Designing an antibody against a gamma-butyrobetaine hydroxylase-like domain

An arginine at the end of a helix marks this site, with the antibody's third heavy-chain loop lying against it. The target is the gamma-butyrobetaine hydroxylase-like N-terminal domain-containing protein from Gemmatimonadota, and the binder is an antibody Fv. Nothing here has been made or tested: all structures and outcomes are computed.

Target sequence: MTESRIPKQIHRGERYIEITWDDDHKGRYSARELRLRCPCARCRDEMTGLPLLDPDTVPDDISPLKVSLVGSYAIRIDWNDGHSTGIYTYDFLHAICPCEECSKESGERGAGSRPLPS

Starting design: VH: QVQLVQSGGGVVQPRRSLRLSCAASGFTRRLAAMHWVRQAPGKGLEWVAVINIFGTNTYYADSVKGRFTVSRDNSKNTLYLQMNSLRAEDTSVYYCARGRLAGGPGGLGADGLETWGQGTLVTVSS VL: QPVLTQPPSASGSPGQRVTISCSGSSSNSKILGVNWYQQLPGTAPKLLIYSNKYRPSGVPDRFSGSKSGTSASLAISGLQSEDEAVYYCAATDVSRKIPVVFGGGTKLTVL

Predicted structure:
């Protein structure tokens, strides 16, 4: 489950980015959560890993304006707050995938959950 | 829901060692930075240690640095705290917690500890 | 001395609004991502507020958070007897490079 995955499709929404992985599961990443997790040196101290980004400086209407591929391993996101320096690797995006299957306990307690609309 | 189930506590003598475990109940793919927080009897919360999503970066409170080691095995969704050279002041309930990640894959900040284990008591006494 | 200071106690009557403060030290500390926890007796803490003002799913909207400069507040409106607990603030102290610093806790009594 921590295996590396490669995206088949990346869809940019107004308030989210959706990734379809090569095993066909989909993760919908909220824009705000991705912006807060920006890995660049202005947002995270490179030496310690501590955050430098104040959540109050990220607007409530943060939105991805553009998604660019970086080699075969990452994307860069241009944000409507003017920030564009974060390189989000596929390994990172997969490791934090927010989909219900990735967030749910599976197999041990059964699935009492109702199916979610796609 | 992810539940964190802790084990490994108990009564130990000073200068001895103890290892705590914290396992996610069931299966989960989503990694998070993981924390240890302790609470001495009748006292407040004290942050102890953090490890990033991949287990490659760690940070410790000064009170435990050099004596405690945090580690994780992502294939087992399990977090560990190795506690060496234990002292009476280490007596506490130890909680593991799953943090909201900030600052990318190397990130160690927590903007909220969203899920907590049930706590395990470590008593260091002669 | 990277201490988040909270009053040791607070009280209110059912239906009232209570505010609990959380102040960073004045030595140019930069505090990021104030978050609040409720700890009921004998239980693990529960996250109430993250990113200064946001509630996780399942937390009633009568809990609210705010931050101004190095000071933060948790407000509880419509106070209920079940709100009697210890409340902690926490944050990242960027200036001192401390990932999580907790306040000392505020014991809320519902009269």
């Amino acid at each position: 489950m921590t295996e590396s995955r490669i995206p088949k499709q990346i869809h940019r929404g107004e308030r989210y980015i959706e990734i379809t992985w090569d095993d066909d599961h989909k993760g919908r990443y909220s824009a705000r959560e991705l912006r807060l997790r920006c890995p660049c040196a202005r947002c995270r101290d490179e030496m310690t890993g501590l955050p430098l980004l104040d959540p109050d400086t990220v607007p409530d209407d943060i939105s991805p304006l553009k998604v660019s591929l970086v080699g075969s391993y990452a994307i860069r996101i241009d944000w409507n707050d003017g920030h564009s320096t974060g390189i989000y690797t596929y390994d990172f995006l997969h490791a934090i995938c927010p989909c219900e299957e990735c967030s749910k306990e599976s197999g041990e307690r059964g699935a009492g959950s109702r199916p979610l609309p796609s | 829901q992810v539940q964190l189930v802790q084990s490994g506590g108990g009564v130990v003598q000073p200068r001895r060692s103890l290892r705590l475990s914290c396992a996610a109940s069931g299966f989960t793919r989503r990694l998070a930075a993981m924390h240890w927080v302790r609470q001495a009897p009748g006292k407040g919360l004290e942050w102890v240690a953090v490890i990033n999503i991949f287990g490659t970066n760690t940070y410790y409170a000064d009170s435990v640095k050099g004596r405690f080691t945090v580690s994780r095995d992502n294939s087992k969704n399990t977090l560990y705290l190795q506690m060496n050279s234990l002292r009476a002041e280490d007596t506490s309930v130890y909680y593991c917690a799953r943090g909201r990640l900030a600052g990318g894959p190397g990130g160690l900040g927590a903007d909220g500890l969203e899920t907590w284990g049930q706590g395990t008591l470590v008593t260091v006494s002669s | 001395q990277p201490v988040l200071t909270q009053p040791p106690s607070a009280s209110g009557s059912p239906g009232q609004r209570v505010t609990i403060s959380c102040s960073g030290s004045s030595s140019n500390s930069k505090i990021l991502g104030v978050n609040w926890y409720q700890q009921l007796p004998g239980t693990a803490p529960k996250l109430l507020i993250y990113s200064n003002k946001y509630r996780p799913s399942g937390v009633p909207d009568r809990f609210s958070g705010s931050k101004s400069g190095t000071s933060a507040s948790l407000a509880i409106s419509g106070l209920q007897s079940e709100d009697e607990a210890v409340y902690y603030c926490a944050a990242t102290d960027v200036s001192r490079k401390i990932p999580v610093v907790f306040g000392g806790g505020t014991k809320l009594t519902v009269l």

Heavy-chain residues carry the prefix H: and light-chain residues L:, while target residues, such as that arginine, R37, have none. Numbering runs sequentially along each chain and follows no antibody scheme. Each design makes one change to the incumbent, the best design so far, and is compared with it.

1. Problem: In CDR-L1, L:L32 rests against L52 and D54 in a target loop. What does L:L32G do? Solution: The design ranks far lower, and the starting design remains the incumbent. The variant has no reliably modelled binding pose. Glycine removes the hydrophobic side chain and loosens the backbone, so the leucine probably helps anchor the light chain to this loop.

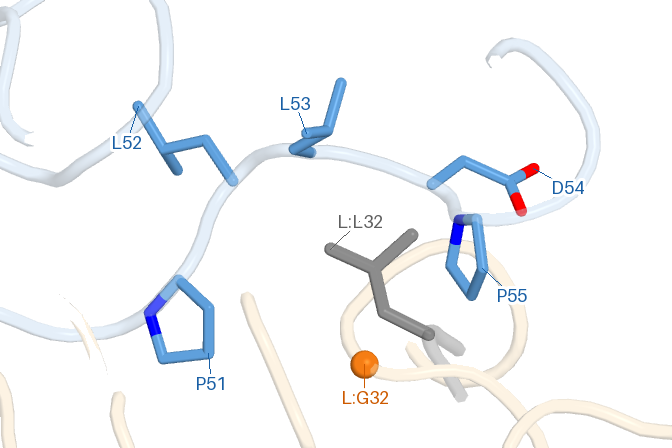
The L:L32G change beside target residues P51 to P55, with the old side chain gray, the new one orange and the target's residues blue, as in all the close-ups. The close-ups each come from a single predicted structure, whose polar contacts are dashed; the text counts only contacts that most of the models share.

2. Problem: H:L108 in CDR-H3 lies against G49, and their backbones share a hydrogen bond. How does H:L108Y fare? Solution: It is inferior by the score and is dropped. Tyrosine contacts T48, G49 and L50 and hydrogen-bonds to the T48 backbone, but the G49 bond disappears and the binder shifts. Despite some gains elsewhere, the backbone bond from H:G104 to R37 and the salt bridge from L:K53 to D60 are lost. The larger ring seems to fit only by disturbing the rest of the interface.

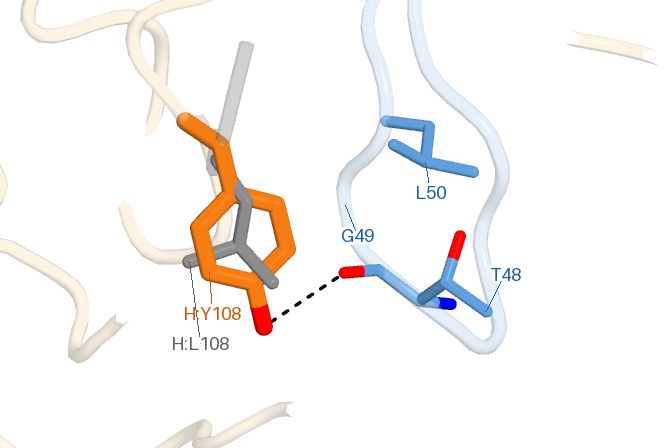
The H:L108Y change with target residues T48, G49 and L50.

3. Problem: H:F54 in CDR-H2 sits on A95 in a target helix. What follows from H:F54M? Solution: The predicted effect is strongly negative, so phenylalanine stays. No dependable pose emerges. Methionine is also hydrophobic, which suggests that shape matters: a rigid, flat ring may cover the small alanine better than a flexible chain does.

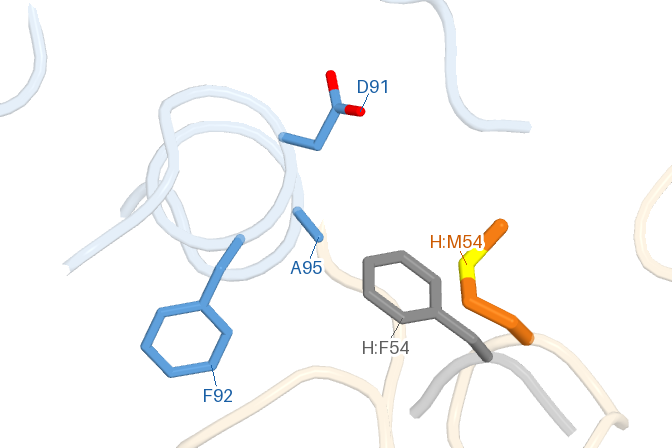
The H:F54M change near target residues D91, F92 and A95.

4. Problem: H:G103 in CDR-H3 hydrogen-bonds to R44 through its backbone. What is the effect of H:G103T? Solution: The modelled interface improves, and this design becomes the incumbent. Threonine keeps the bond and adds packing against R37 and R44. Elsewhere, H:F54 reaches D91 and L:K53 loses its salt bridge with D60. Arginine side chains have long hydrocarbon stems, and a compact residue tucked against them plausibly accounts for the gain.

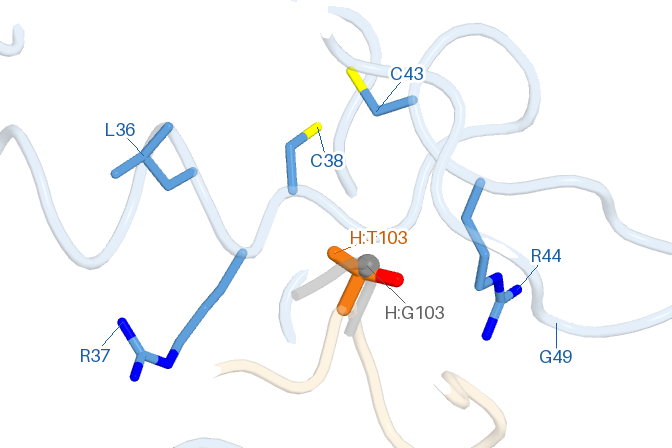
The H:G103T change among target residues that include L36, R37, R44 and G49.

5. Problem: H:R30 in CDR-H1 contacts I96 and C97 and hydrogen-bonds to the I96 backbone, with its positive charge close to that of R37. How does H:R30I compare? Solution: It is far inferior by the score, and the incumbent stands. The binder cannot be placed with confidence. Isoleucine removes the like charge but is shorter and has no side-chain hydrogen-bond donor. Arginine's reach and bonding apparently outweigh any repulsion.

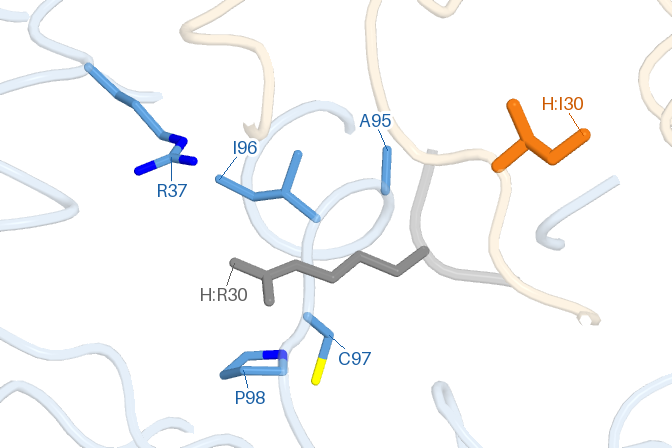
The H:R30I variant laid onto the earlier design's pose, with target residues R37 and A95 to P98.

6. Problem: L:Y54 in CDR-L2 leans on R32 and hydrogen-bonds to D60. What happens with L:Y54R? Solution: This design ranks higher and takes over as the incumbent. Arginine forms a salt bridge with D60, although it also brings positive charge near R32. Pairing with the aspartate likely outweighs that cost, perhaps especially now that L:K53 no longer does so.

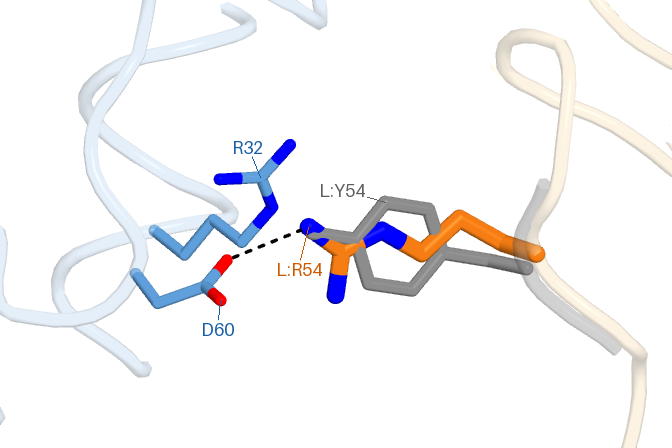
The L:Y54R change with target residues R32 and D60.

7. Problem: H:T28 in CDR-H1 touches S103 and hydrogen-bonds to the backbones of C102 and S103. What does H:T28R bring? Solution: The ranking is essentially unchanged, so threonine is kept. Arginine gives up those contacts and lies against E105 without forming a salt bridge. The exchange appears roughly even.

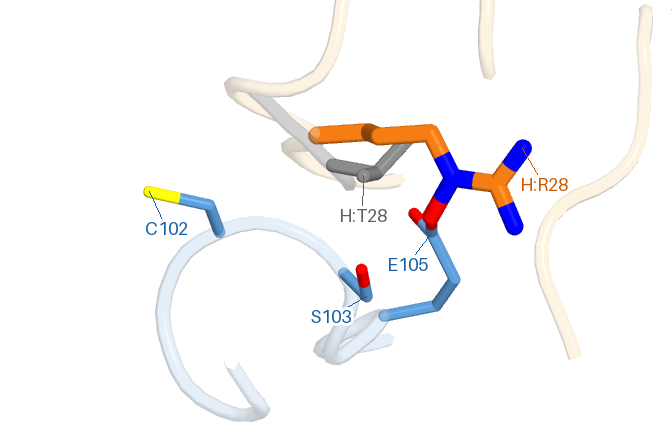
The H:T28R change with target residues C102, S103 and E105.

8. Problem: H:G106 in CDR-H3 only grazes R44 and G49. Where does H:G106Y rank? Solution: It ranks lower and is set aside. Tyrosine makes no more contact than glycine did, while L:K67 gains a salt bridge with D54. The contacts do not explain the decline, though the loop may need glycine's flexibility here.

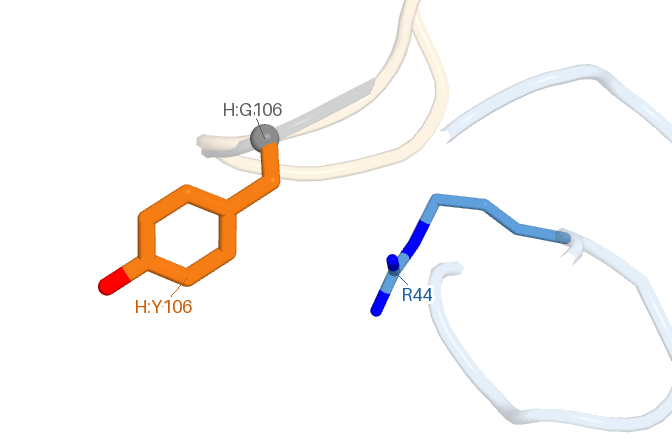
The H:G106Y change beside target residue R44.

9. Problem: L:G33 in CDR-L1 makes only faint contact with P55. What comes of L:G33W? Solution: The design is superior by the score and is the new incumbent. Tryptophan packs against L36, P51, L53 and P55, and the residue hydrogen-bonds to the backbones of P51 and L53. H:R30 loses contact with P98, and H:N57 loses a bond to the T48 backbone. The broad indole ring probably more than repays these losses by filling a hydrophobic patch that glycine left vacant.

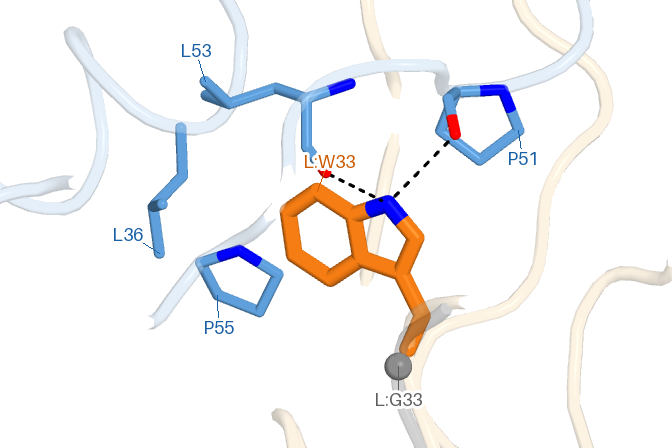
The L:G33W change with target residues L36, P51, L53 and P55.

10. Problem: In the current incumbent, H:T28 hydrogen-bonds to E100. How does H:T28R fare in this setting? Solution: The predicted effect is neutral, and threonine again stays. Arginine trades the bond for packing against S103. Two similar outcomes with different partners suggest that neither residue's contacts are decisive here.

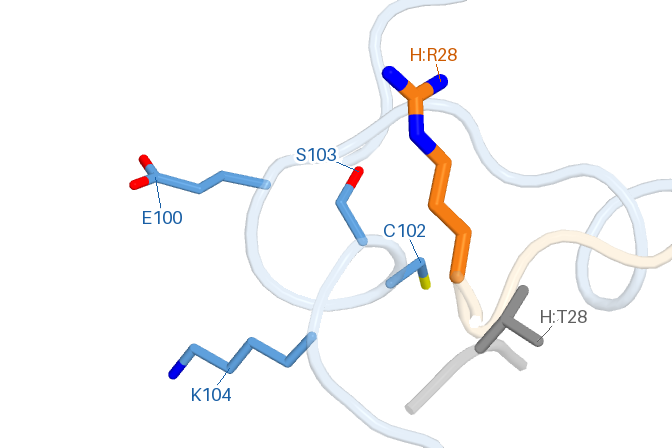
The H:T28R change with target residues E100, C102, S103 and K104.

11. Problem: H:G104 in CDR-H3 now just brushes R37, P39 and F92. What does H:G104F do? Solution: The modelled interface deteriorates sharply, and the change is discarded. Phenylalanine contacts P39, R44 and G49, but H:T103 loses both its hydrogen bond and its packing with R44, and H:L101 leaves P51. The ring seems to push its neighbors out of place.

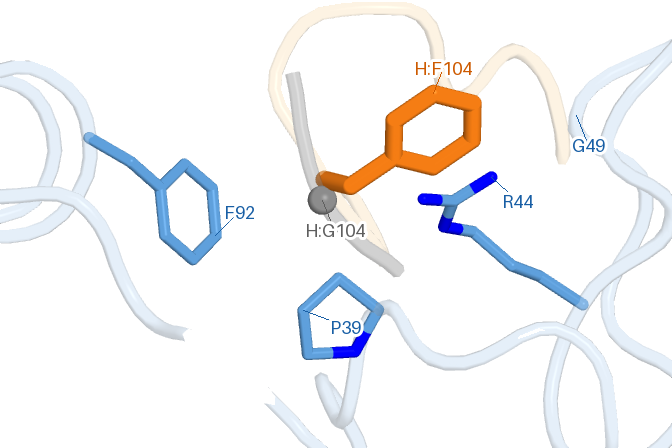
The H:G104F change with target residues P39, R44, G49 and F92.

12. Problem: H:A102 in CDR-H3 has only marginal contact with R37 and F92. What is the outcome of H:A102I? Solution: The predicted effect is negative, so alanine remains. Isoleucine does pack against F92, and the contacts offer no clear reason for the setback. Its branched side chain may strain the loop.

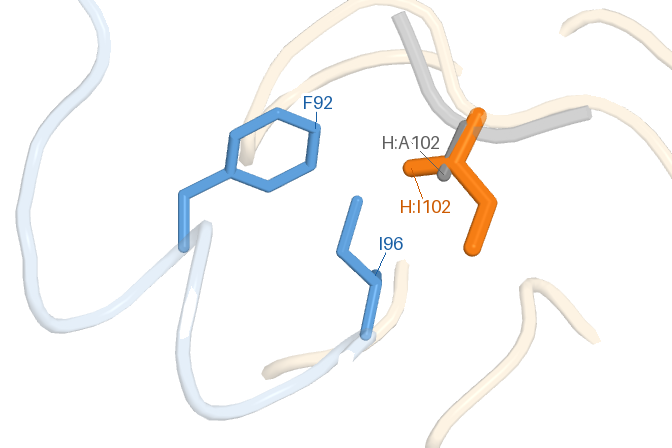
The H:A102I change near target residues F92 and I96.

13. Problem: H:P105 in CDR-H3 rests on F92. How does H:P105Y compare? Solution: The incumbent holds, as the variant is inferior by the score. The new residue's backbone hydrogen-bonds to R44, but the F92 contact is gone. Proline probably serves both as a hydrophobic partner for that ring and as a brace for the loop.

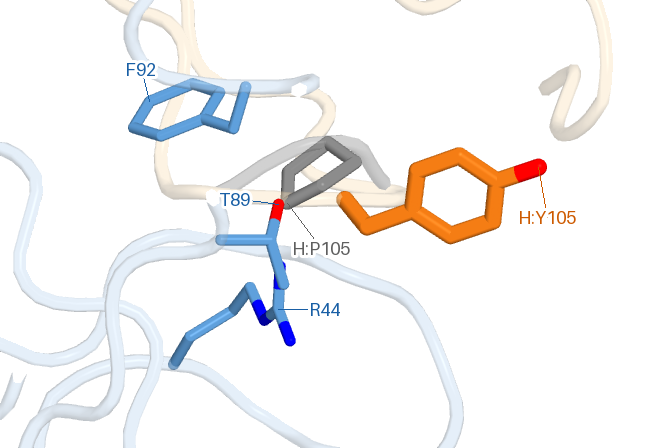
The H:P105Y change with target residues R44, T89 and F92.

14. Problem: H:G109 in CDR-H3 lightly touches G49 and P51. What follows from H:G109S? Solution: The design ranks lower and is not kept. Serine packs against P51, H:R30 gains contacts with P98 and C102, and H:N57 recovers its bond to T48. However, L:W33 loses its hydrogen bond to the P51 backbone. Even a small side chain may disturb the tryptophan's fit.

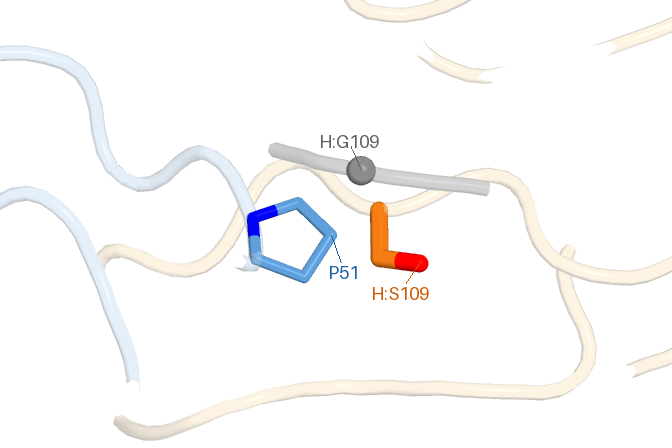
The H:G109S change beside target residue P51.

The best overall is design 9, which carries H:G103T/L:Y54R/L:G33W. It ranks far higher than the start, and its interface is predicted with confidence.

Final design: VH: QVQLVQSGGGVVQPRRSLRLSCAASGFTRRLAAMHWVRQAPGKGLEWVAVINIFGTNTYYADSVKGRFTVSRDNSKNTLYLQMNSLRAEDTSVYYCARGRLATGPGGLGADGLETWGQGTLVTVSS VL: QPVLTQPPSASGSPGQRVTISCSGSSSNSKILWVNWYQQLPGTAPKLLIYSNKRRPSGVPDRFSGSKSGTSASLAISGLQSEDEAVYYCAATDVSRKIPVVFGGGTKLTVL

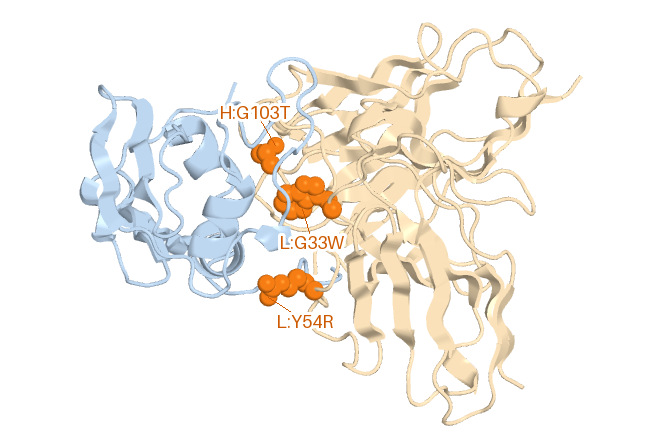
The whole final complex, with the target pale blue, the binder pale orange and the side chains that differ from the start as orange spheres.

What does this target want from a binder? Along the stretch from P51 to P55, the predictions favor hydrophobic packing: leucine at L:32, and at L:33 a large aromatic residue that also hydrogen-bonds to the target backbone. They favor a positive partner for D60 at L:54 and a compact threonine against R37 and R44 at H:103. At the helix bearing F92, A95 and I96, they favor proline at H:105, an aromatic ring at H:54 and a long hydrogen-bond donor at H:30. Threonine and arginine do about equally well at H:28.

The predictions disfavor stripping away these side chains, and they disfavor added bulk at H:102, H:104, H:106, H:108 and H:109 in CDR-H3. A new contact is best avoided when it displaces established hydrogen bonds to R37, R44, G49 or P51.